Recognition of a cupredoxin domain by an antibody Fv

The site on this cupredoxin domain-containing protein from Acidobacteriaceae poses a problem of mixed chemistry. Small and nonpolar residues lie beside charged ones and accessible backbone, so a binder must cover the first without leaving the others short of polar partners.

Target: MRFIQSAVIAAALVVLNPMSRFAQQAQVKSTVPVITIHARRYEFSPANIILKQGQQVKLVFVSDDVTHSLAVAGLGLEVRIKKNHSSEVLLTPSKAGNFEGECSIYCGAGHDRMKLGIHVEK

Starting Fv: VH: EVQLVESGGGLVQPGGSLRLSCAASGFTFGEFSINWVRQAPGKGLEWVSYIIGDSGKTYYADSVKGRFTISRDNAKNSLYLQMNSLRAEDTAVYYCARPGEELPRIGALGHWGQGTLVTVSS VL: DIQLTQSPSSLSASVGDRVTITCQASQDIGNYLNWYQQKPGKAPKLLIYDATKLLTGVPSRFSGSGSGTDFTFTISSLQPEDIATYYCQQIDSSGLITFGGGTKVEIK

Computed backbone of the complex, before any changes:
Amino acid sequence: MRFIQSAVIAAALVVLNPMSRFAQQAQVKSTVPVITIHARRYEFSPANIILKQGQQVKLVFVSDDVTHSLAVAGLGLEVRIKKNHSSEVLLTPSKAGNFEGECSIYCGAGHDRMKLGIHVEK
Amino acid sequence: EVQLVESGGGLVQPGGSLRLSCAASGFTFGEFSINWVRQAPGKGLEWVSYIIGDSGKTYYADSVKGRFTISRDNAKNSLYLQMNSLRAEDTAVYYCARPGEELPRIGALGHWGQGTLVTVSS
Amino acid sequence: DIQLTQSPSSLSASVGDRVTITCQASQDIGNYLNWYQQKPGKAPKLLIYDATKLLTGVPSRFSGSGSGTDFTFTISSLQPEDIATYYCQQIDSSGLITFGGGTKVEIK
Repeated sequence: MRFIQSAVIAAALVVLNPMSRFAQQAQVKSTVPVITIHARRYEFSPANIILKQGQQVKLVFVSDDVTHSLAVAGLGLEVRIKKNHSSEVLLTPSKAGNFEGECSIYCGAGHDRMKLGIHVEK
Repeated sequence: EVQLVESGGGLVQPGGSLRLSCAASGFTFGEFSINWVRQAPGKGLEWVSYIIGDSGKTYYADSVKGRFTISRDNAKNSLYLQMNSLRAEDTAVYYCARPGEELPRIGALGHWGQGTLVTVSS
Repeated sequence: DIQLTQSPSSLSASVGDRVTITCQASQDIGNYLNWYQQKPGKAPKLLIYDATKLLTGVPSRFSGSGSGTDFTFTISSLQPEDIATYYCQQIDSSGLITFGGGTKVEIK
């Protein structure tokens, strides 16, 4: 009789554990999506990214060679991408459409060809 | 501390030319877009132009396109506005302005100079 | 070009009153709308960016709301030092900037 009462108490505690797992899953799912963008002479990689209107994203910019920068005037974004450093930007795009980013620091002869396409879906 | 000091204002006749300067200090100049914003006496604010990064793209209000040229010399921490074919309606206080620090963003102007007066009068 | 229409062009209110200023954009600008305060003889001061976000050091009586085309700036309890002209300002998808016409706020 004593083991049956202990088993019932243990079963009640086990039932409470599923609620703890739901809380853990909810915490994990709240992580902000991350997109890493590499800059090198004379390109961004990936050269095109897709974002969702109203969804926060962390953009991580990494230089593979020299100092670069990115300007996306339509999204009000201007970021220096220093050699041997990463630069992080939290962005919640509120306008849907297509935006062109370009390198905003002279980095060599192909500088004017360094473009990043940003498509923001509704 | 971020400082922006405008100079080069004065009295000029219609059809004349004038070059404004903005001396910057207290930040890495090449990392930020820099703006000219003007205000006619007793009137509201009017954006004139900005230039992105070290040798980045230029943007102009329609009212000044073809007459004004924005440029920067990052080695001298200086922004310039060459104003040609001046008109009476160009009479204004001209401000130099820069984005704030909390997110590098073009157009959210957190730092302003004290302005320089341009008077276009015969 | 995107036009910003501020209403009213001027207002007069008593200390402690709630003050509301509207800004209407001619096209959808998302939340890319900023609010500035300009006191007489001074350069403008940025108060609110991205429609709702207060800069560090801006008093909590100031707030912004709205998205798309209709935006509101509110002073929850007007103070004597809030006498100024207030401007909304946007950046469009092409990177062009415009300001609203301004709203002059006075104390009765």

Numbering is sequential along each chain, and residues labeled heavy or light belong to the antibody. All structures and binding effects described here come from computation rather than measurement.

At the start, heavy Ile106 rests on target Ala73, Gly76 and Glu78, heavy Ser33 hydrogen-bonds to target Glu78, and heavy Glu31 pairs with target Arg80. The light chain meets target Ser94 and Lys95. Each candidate is made from the running best and compared with it.

1. What light Gly30Lys is predicted to do to binding is weaken it. The CDR-L1 glycine grazes target Ser94 and Lys95, whereas the lysine candidate has no reliable pose. A long cation beside target Lys95 may be repelled or crowded. The starting design stays.

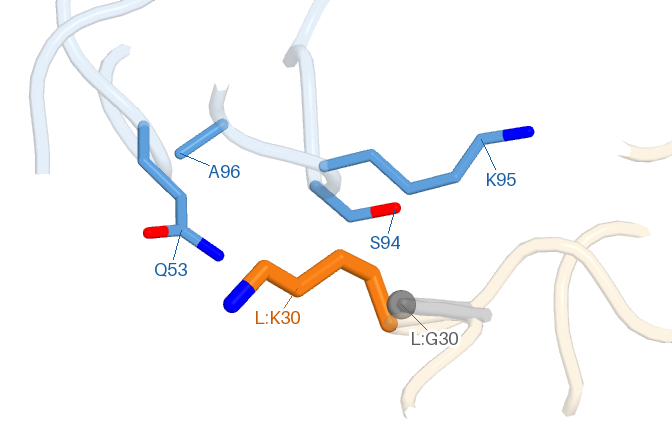
Light Gly30Lys, laid onto the earlier pose, near target Ser94 and Lys95, with the old side chain gray, the new one orange and target residues blue. These views use one predicted model apiece and draw its polar contacts as dashes; the text counts only contacts that most of the models share.

2. For heavy Ser55Ala, the model gives improved binding. In CDR-H2, the serine only brushes target Ser104, while alanine packs against target His111. A methyl group may suit this spot because it needs no hydrogen-bond partner. Heavy Gly53 loses its bond to target Glu78, and light Tyr32 and Ile91 lose contact with target Lys95, yet the candidate becomes the running best.

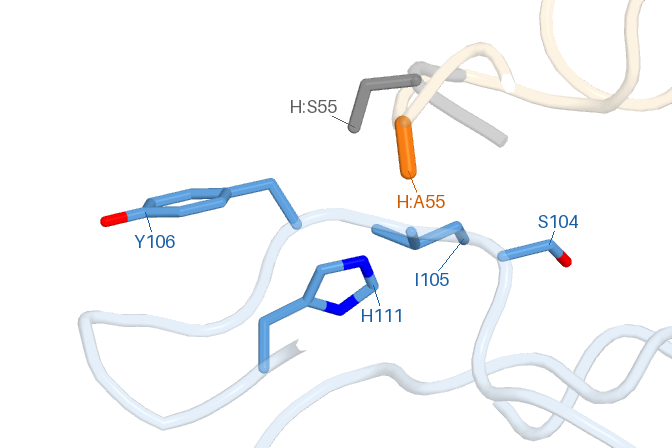
Heavy Ser55Ala with target Ser104, Ile105, Tyr106 and His111.

3. The predicted effect of heavy Glu102Asp on binding is favorable. The CDR-H3 glutamate has no persistent target contact, but aspartate forms a salt bridge with target Arg80. With the charge unchanged, the shorter side chain probably places its carboxylate better. The replacement is kept.

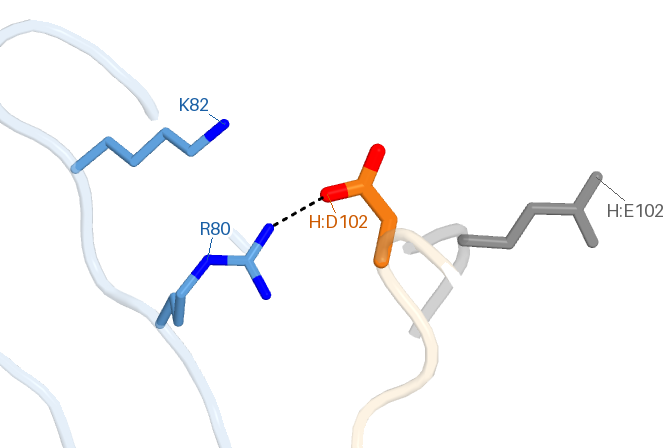
Heavy Glu102Asp, the old binder laid onto the new pose, with target Arg80 and Lys82.

4. There is reason to expect that heavy Arg105Gln makes binding much weaker. This CDR-H3 arginine lightly touches target Leu75 through Glu78, plus Leu90 and Leu91. Glutamine reaches only target Gly76 and Glu78. Lost reach and lost positive charge near an acid may both matter, and arginine stays.

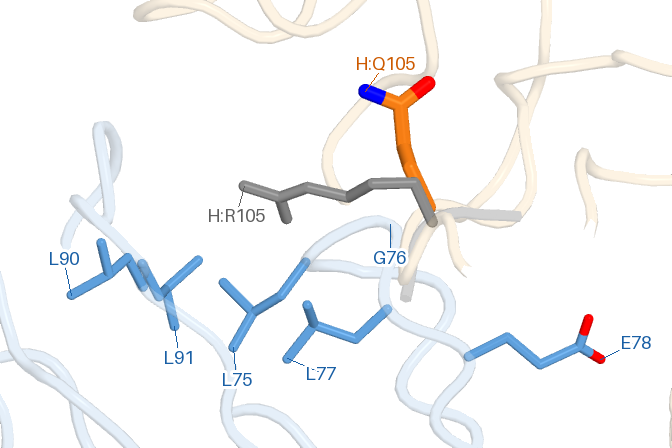
Heavy Arg105Gln with target Leu75 through Glu78, Leu90 and Leu91.

5. Light Gly95Arg is predicted to weaken binding. The CDR-L3 glycine skims target Ala73 and Gly74, and arginine packs on that alanine. The added contact may not repay the cost of bringing a bulky charge against small, uncharged residues. Glycine is retained.

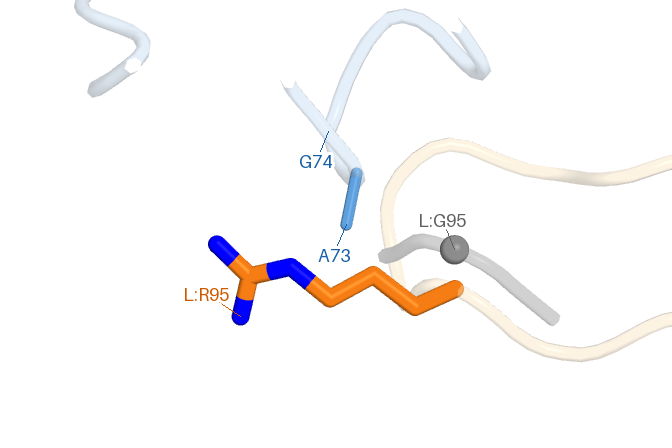
Light Gly95Arg with target Ala73 and Gly74.

6. Modelling of heavy Ile106Thr indicates severely impaired binding. In CDR-H3, isoleucine covers target Ala73, Gly76, Leu77 and Glu78, and its backbone bonds to that of target Gly76. The threonine candidate cannot be placed with confidence. A smaller, polar side chain presumably covers this patch poorly, and isoleucine stays.

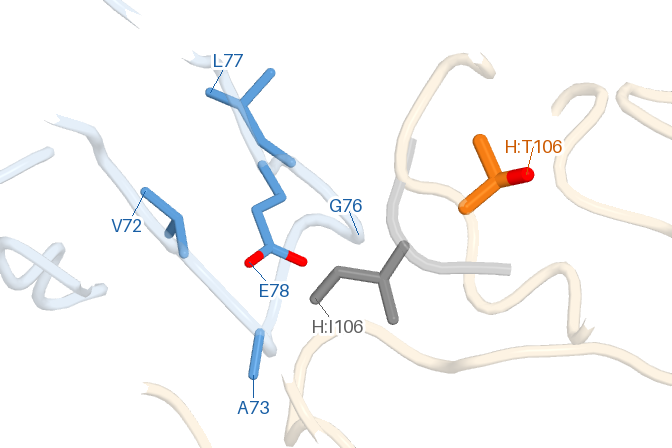
Heavy Ile106Thr with target Ala73, Gly76, Leu77 and Glu78.

7. The computed effect of heavy Glu31Ile on binding is strongly unfavorable. Both residues pack from CDR-H1 against target Arg80 and Ile105, but only glutamate forms a salt bridge with the arginine. Because the packing partners survive, the missing charge is the likely cause. Glutamate is kept.

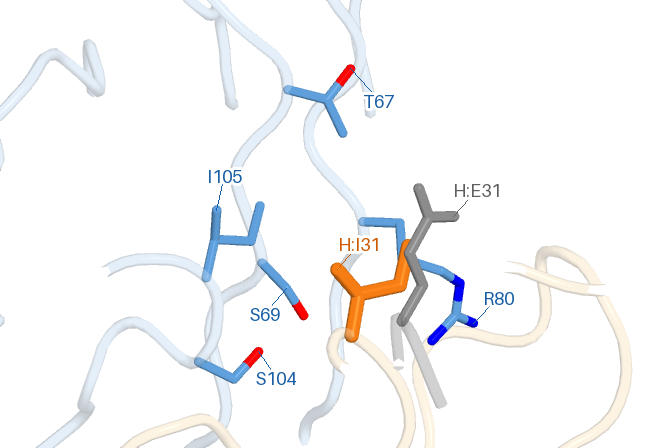
Heavy Glu31Ile with target Arg80, Ser104 and Ile105.

8. Together, heavy Gly30Asn and light Lys53Thr are expected to make binding stronger. In CDR-H1, asparagine grazes target Ser104 and Ile105 just as glycine does. In CDR-L2, threonine gives up the lysine's faint contact with target Leu90. These contacts do not explain the gain, and neither replacement can be credited alone. Both enter the running best.

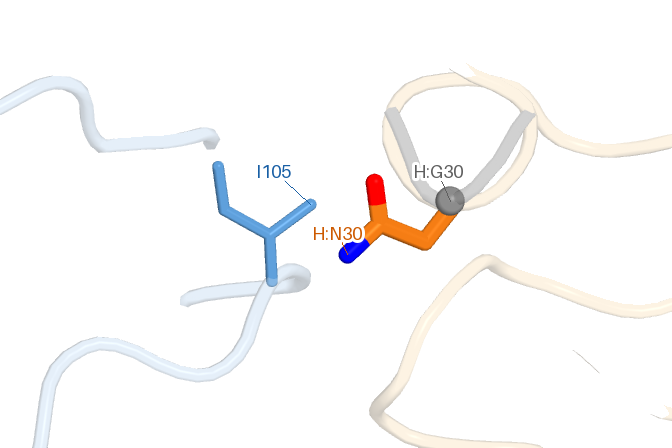
Heavy Gly30Asn with target Ile105.

9. Heavy Leu103Ile is predicted to leave binding about as it is. Either isomer bonds to target Arg80 through the CDR-H3 backbone, which may explain the indifference to branching. Heavy Pro104 gains packing on target Val79, and heavy Arg105 on target Leu77, without clear benefit. Leucine stays.

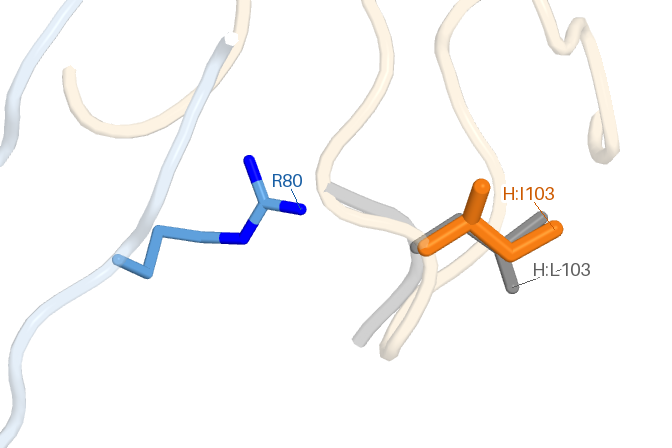
Heavy Leu103Ile with target Arg80.

10. For heavy Asp54Asn with heavy Asp102Glu, the model gives greatly impaired binding. In CDR-H2, asparagine preserves the backbone bond to target Ser104 and packing on target Ile105 and Tyr106, but loses aspartate's hydrogen bond to the backbone of that tyrosine. Heavy Asp102 by now only brushes target Arg80, and glutamate makes no lasting contact. Light Gln27 also loses its bond to target Lys95. The blame cannot be apportioned, and both aspartates stay.

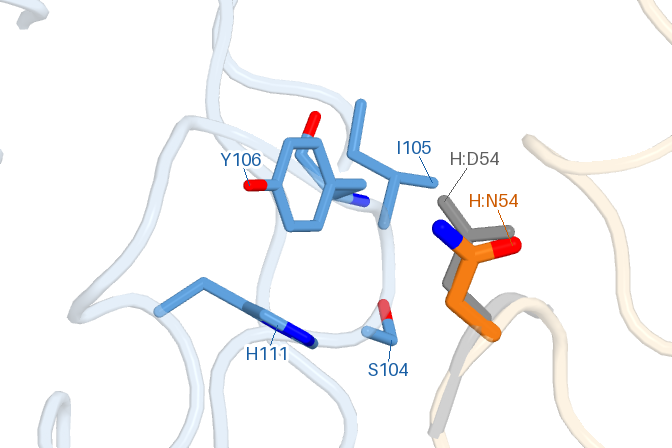
Heavy Asp54Asn with target Ser104, Ile105, Tyr106 and His111.

11. The predicted effect of heavy Pro99Met on binding is highly unfavorable. Methionine packs on target Glu78, which proline scarcely reaches, but heavy Leu103 loses its bond to target Arg80 and light Ser93 its packing on target Lys95. Proline may hold the base of CDR-H3 in shape, and it is retained.

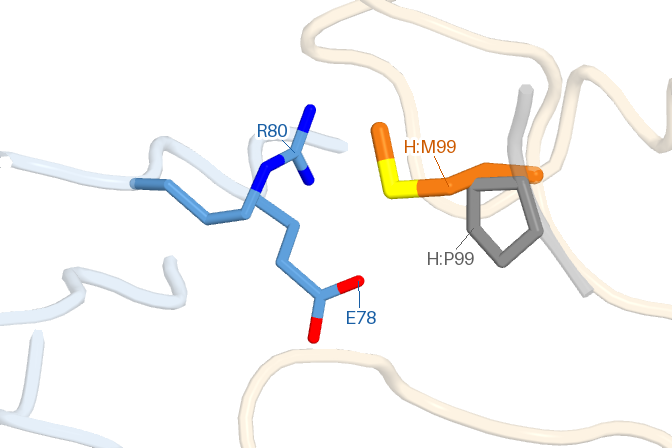
Heavy Pro99Met with target Glu78 and Arg80.

12. There is reason to expect that heavy Asp54Leu makes binding weaker. Leucine keeps the backbone bond and packing and adds target His111 but, like asparagine, lacks the bond to the backbone of target Tyr106. Elsewhere, heavy Asp102 pairs with target Lys82 and light Tyr32 packs on target Gly76, while heavy Leu103 releases target Arg80. The carboxylate's hydrogen bond seems worth more than extra nonpolar contact, and aspartate stays.

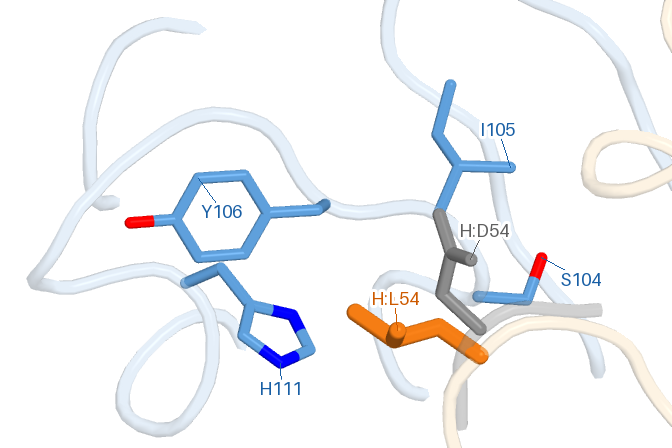
Heavy Asp54Leu with target Ser104, Ile105, Tyr106 and His111.

13. What heavy Pro104Val does to predicted binding is weaken it. Valine retains the backbone bond to target Glu78 and packing on target Val89, and adds target Val79. However, heavy Arg105 loses its bond to the backbone of target Leu90. The proline ring, which stays, may help orient this neighbor.

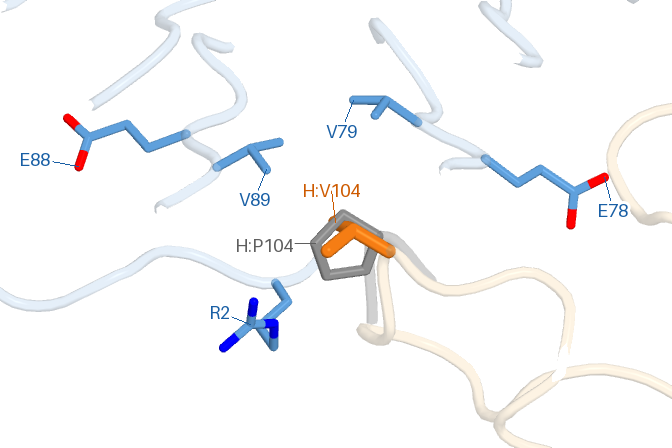
Heavy Pro104Val with target Glu78, Val79 and Val89.

14. Modelled on the current running best, heavy Ile106Thr again gives severely impaired binding. This time a pose emerges, in which threonine keeps the backbone bond to target Gly76 and hydrogen-bonds to target Glu78. Isoleucine's packing is gone, however, and the polar bond appears a poor substitute. Isoleucine remains.

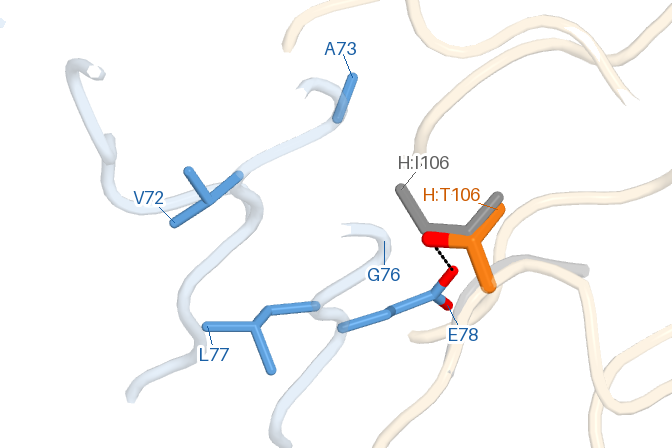
Heavy Ile106Thr with target Ala73, Gly76, Leu77 and Glu78.

15. The computed effect of heavy Phe32Tyr on binding is essentially null. Both CDR-H1 rings pack on target Arg80, and the hydroxyl adds no bond to the target, suggesting that the ring is what counts. Light Ser93 loses its packing on target Lys95. Phenylalanine stays.

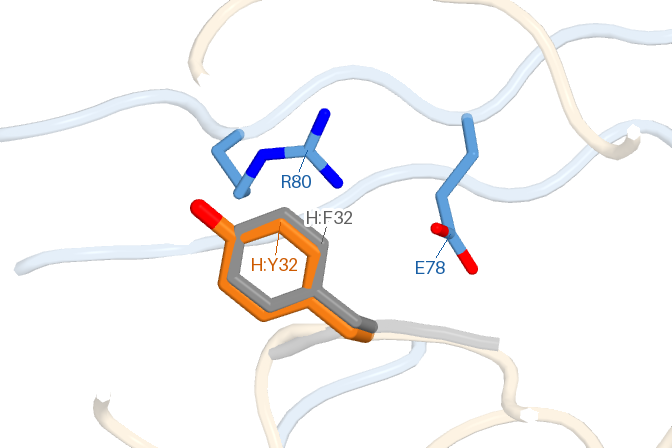
Heavy Phe32Tyr with target Glu78 and Arg80.

16. Light Ile29Met is expected to make binding stronger. Both residues merely graze target Ser94, so the effect is probably indirect, perhaps a resettling of CDR-L1. Light Asp28 now packs on target Ser94, light Asn31 bonds to the backbone of target Leu90, and heavy Arg105 packs on target Leu77. The replacement is kept.

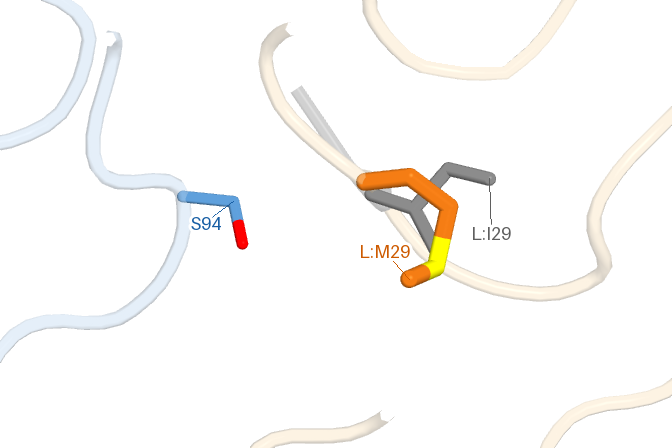
Light Ile29Met with target Ser94.

This last candidate is the overall best, with a confidently modelled interface and far better predicted binding than the start. It carries heavy Gly30Asn, Ser55Ala and Glu102Asp, and light Ile29Met and Lys53Thr.

Final Fv: VH: EVQLVESGGGLVQPGGSLRLSCAASGFTFNEFSINWVRQAPGKGLEWVSYIIGDAGKTYYADSVKGRFTISRDNAKNSLYLQMNSLRAEDTAVYYCARPGEDLPRIGALGHWGQGTLVTVSS VL: DIQLTQSPSSLSASVGDRVTITCQASQDMGNYLNWYQQKPGKAPKLLIYDATTLLTGVPSRFSGSGSGTDFTFTISSLQPEDIATYYCQQIDSSGLITFGGGTKVEIK

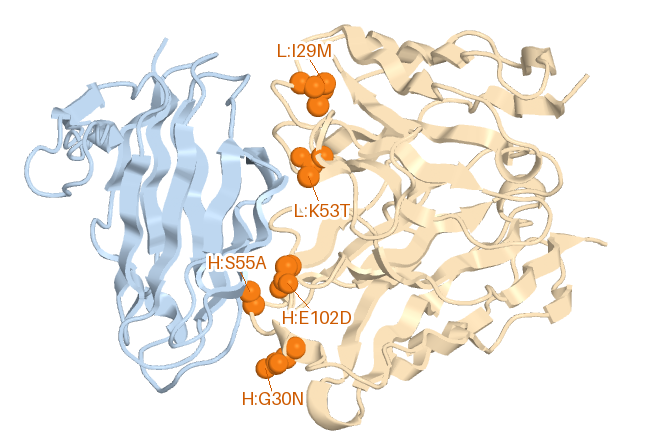
The final complex, with the target pale blue, the binder pale orange and side chains that differ from the start as orange spheres.

The predictions favor an interface centered on target Ala73 through Arg80. Heavy position 106 needs a nonpolar side chain such as isoleucine, supported by the long, cationic heavy Arg105 and the prolines at heavy 99 and 104. Heavy position 31 wants an acid, whose salt bridge has moved from target Arg80 to Lys82 in the final model. Heavy 54 prefers aspartate, which bonds to the backbone of target Tyr106. Alanine suits heavy 55 and aspartate heavy 102, although their new contacts do not persist, and methionine at light 29 appears to help its neighbors engage. Heavy 32 accepts phenylalanine or tyrosine, and heavy 103 leucine or isoleucine.

The predictions argue against large cations in place of light Gly30 or Gly95, against polarity at heavy 106, and against trading a well-placed carboxylate or proline for nonpolar bulk, even where that adds packing.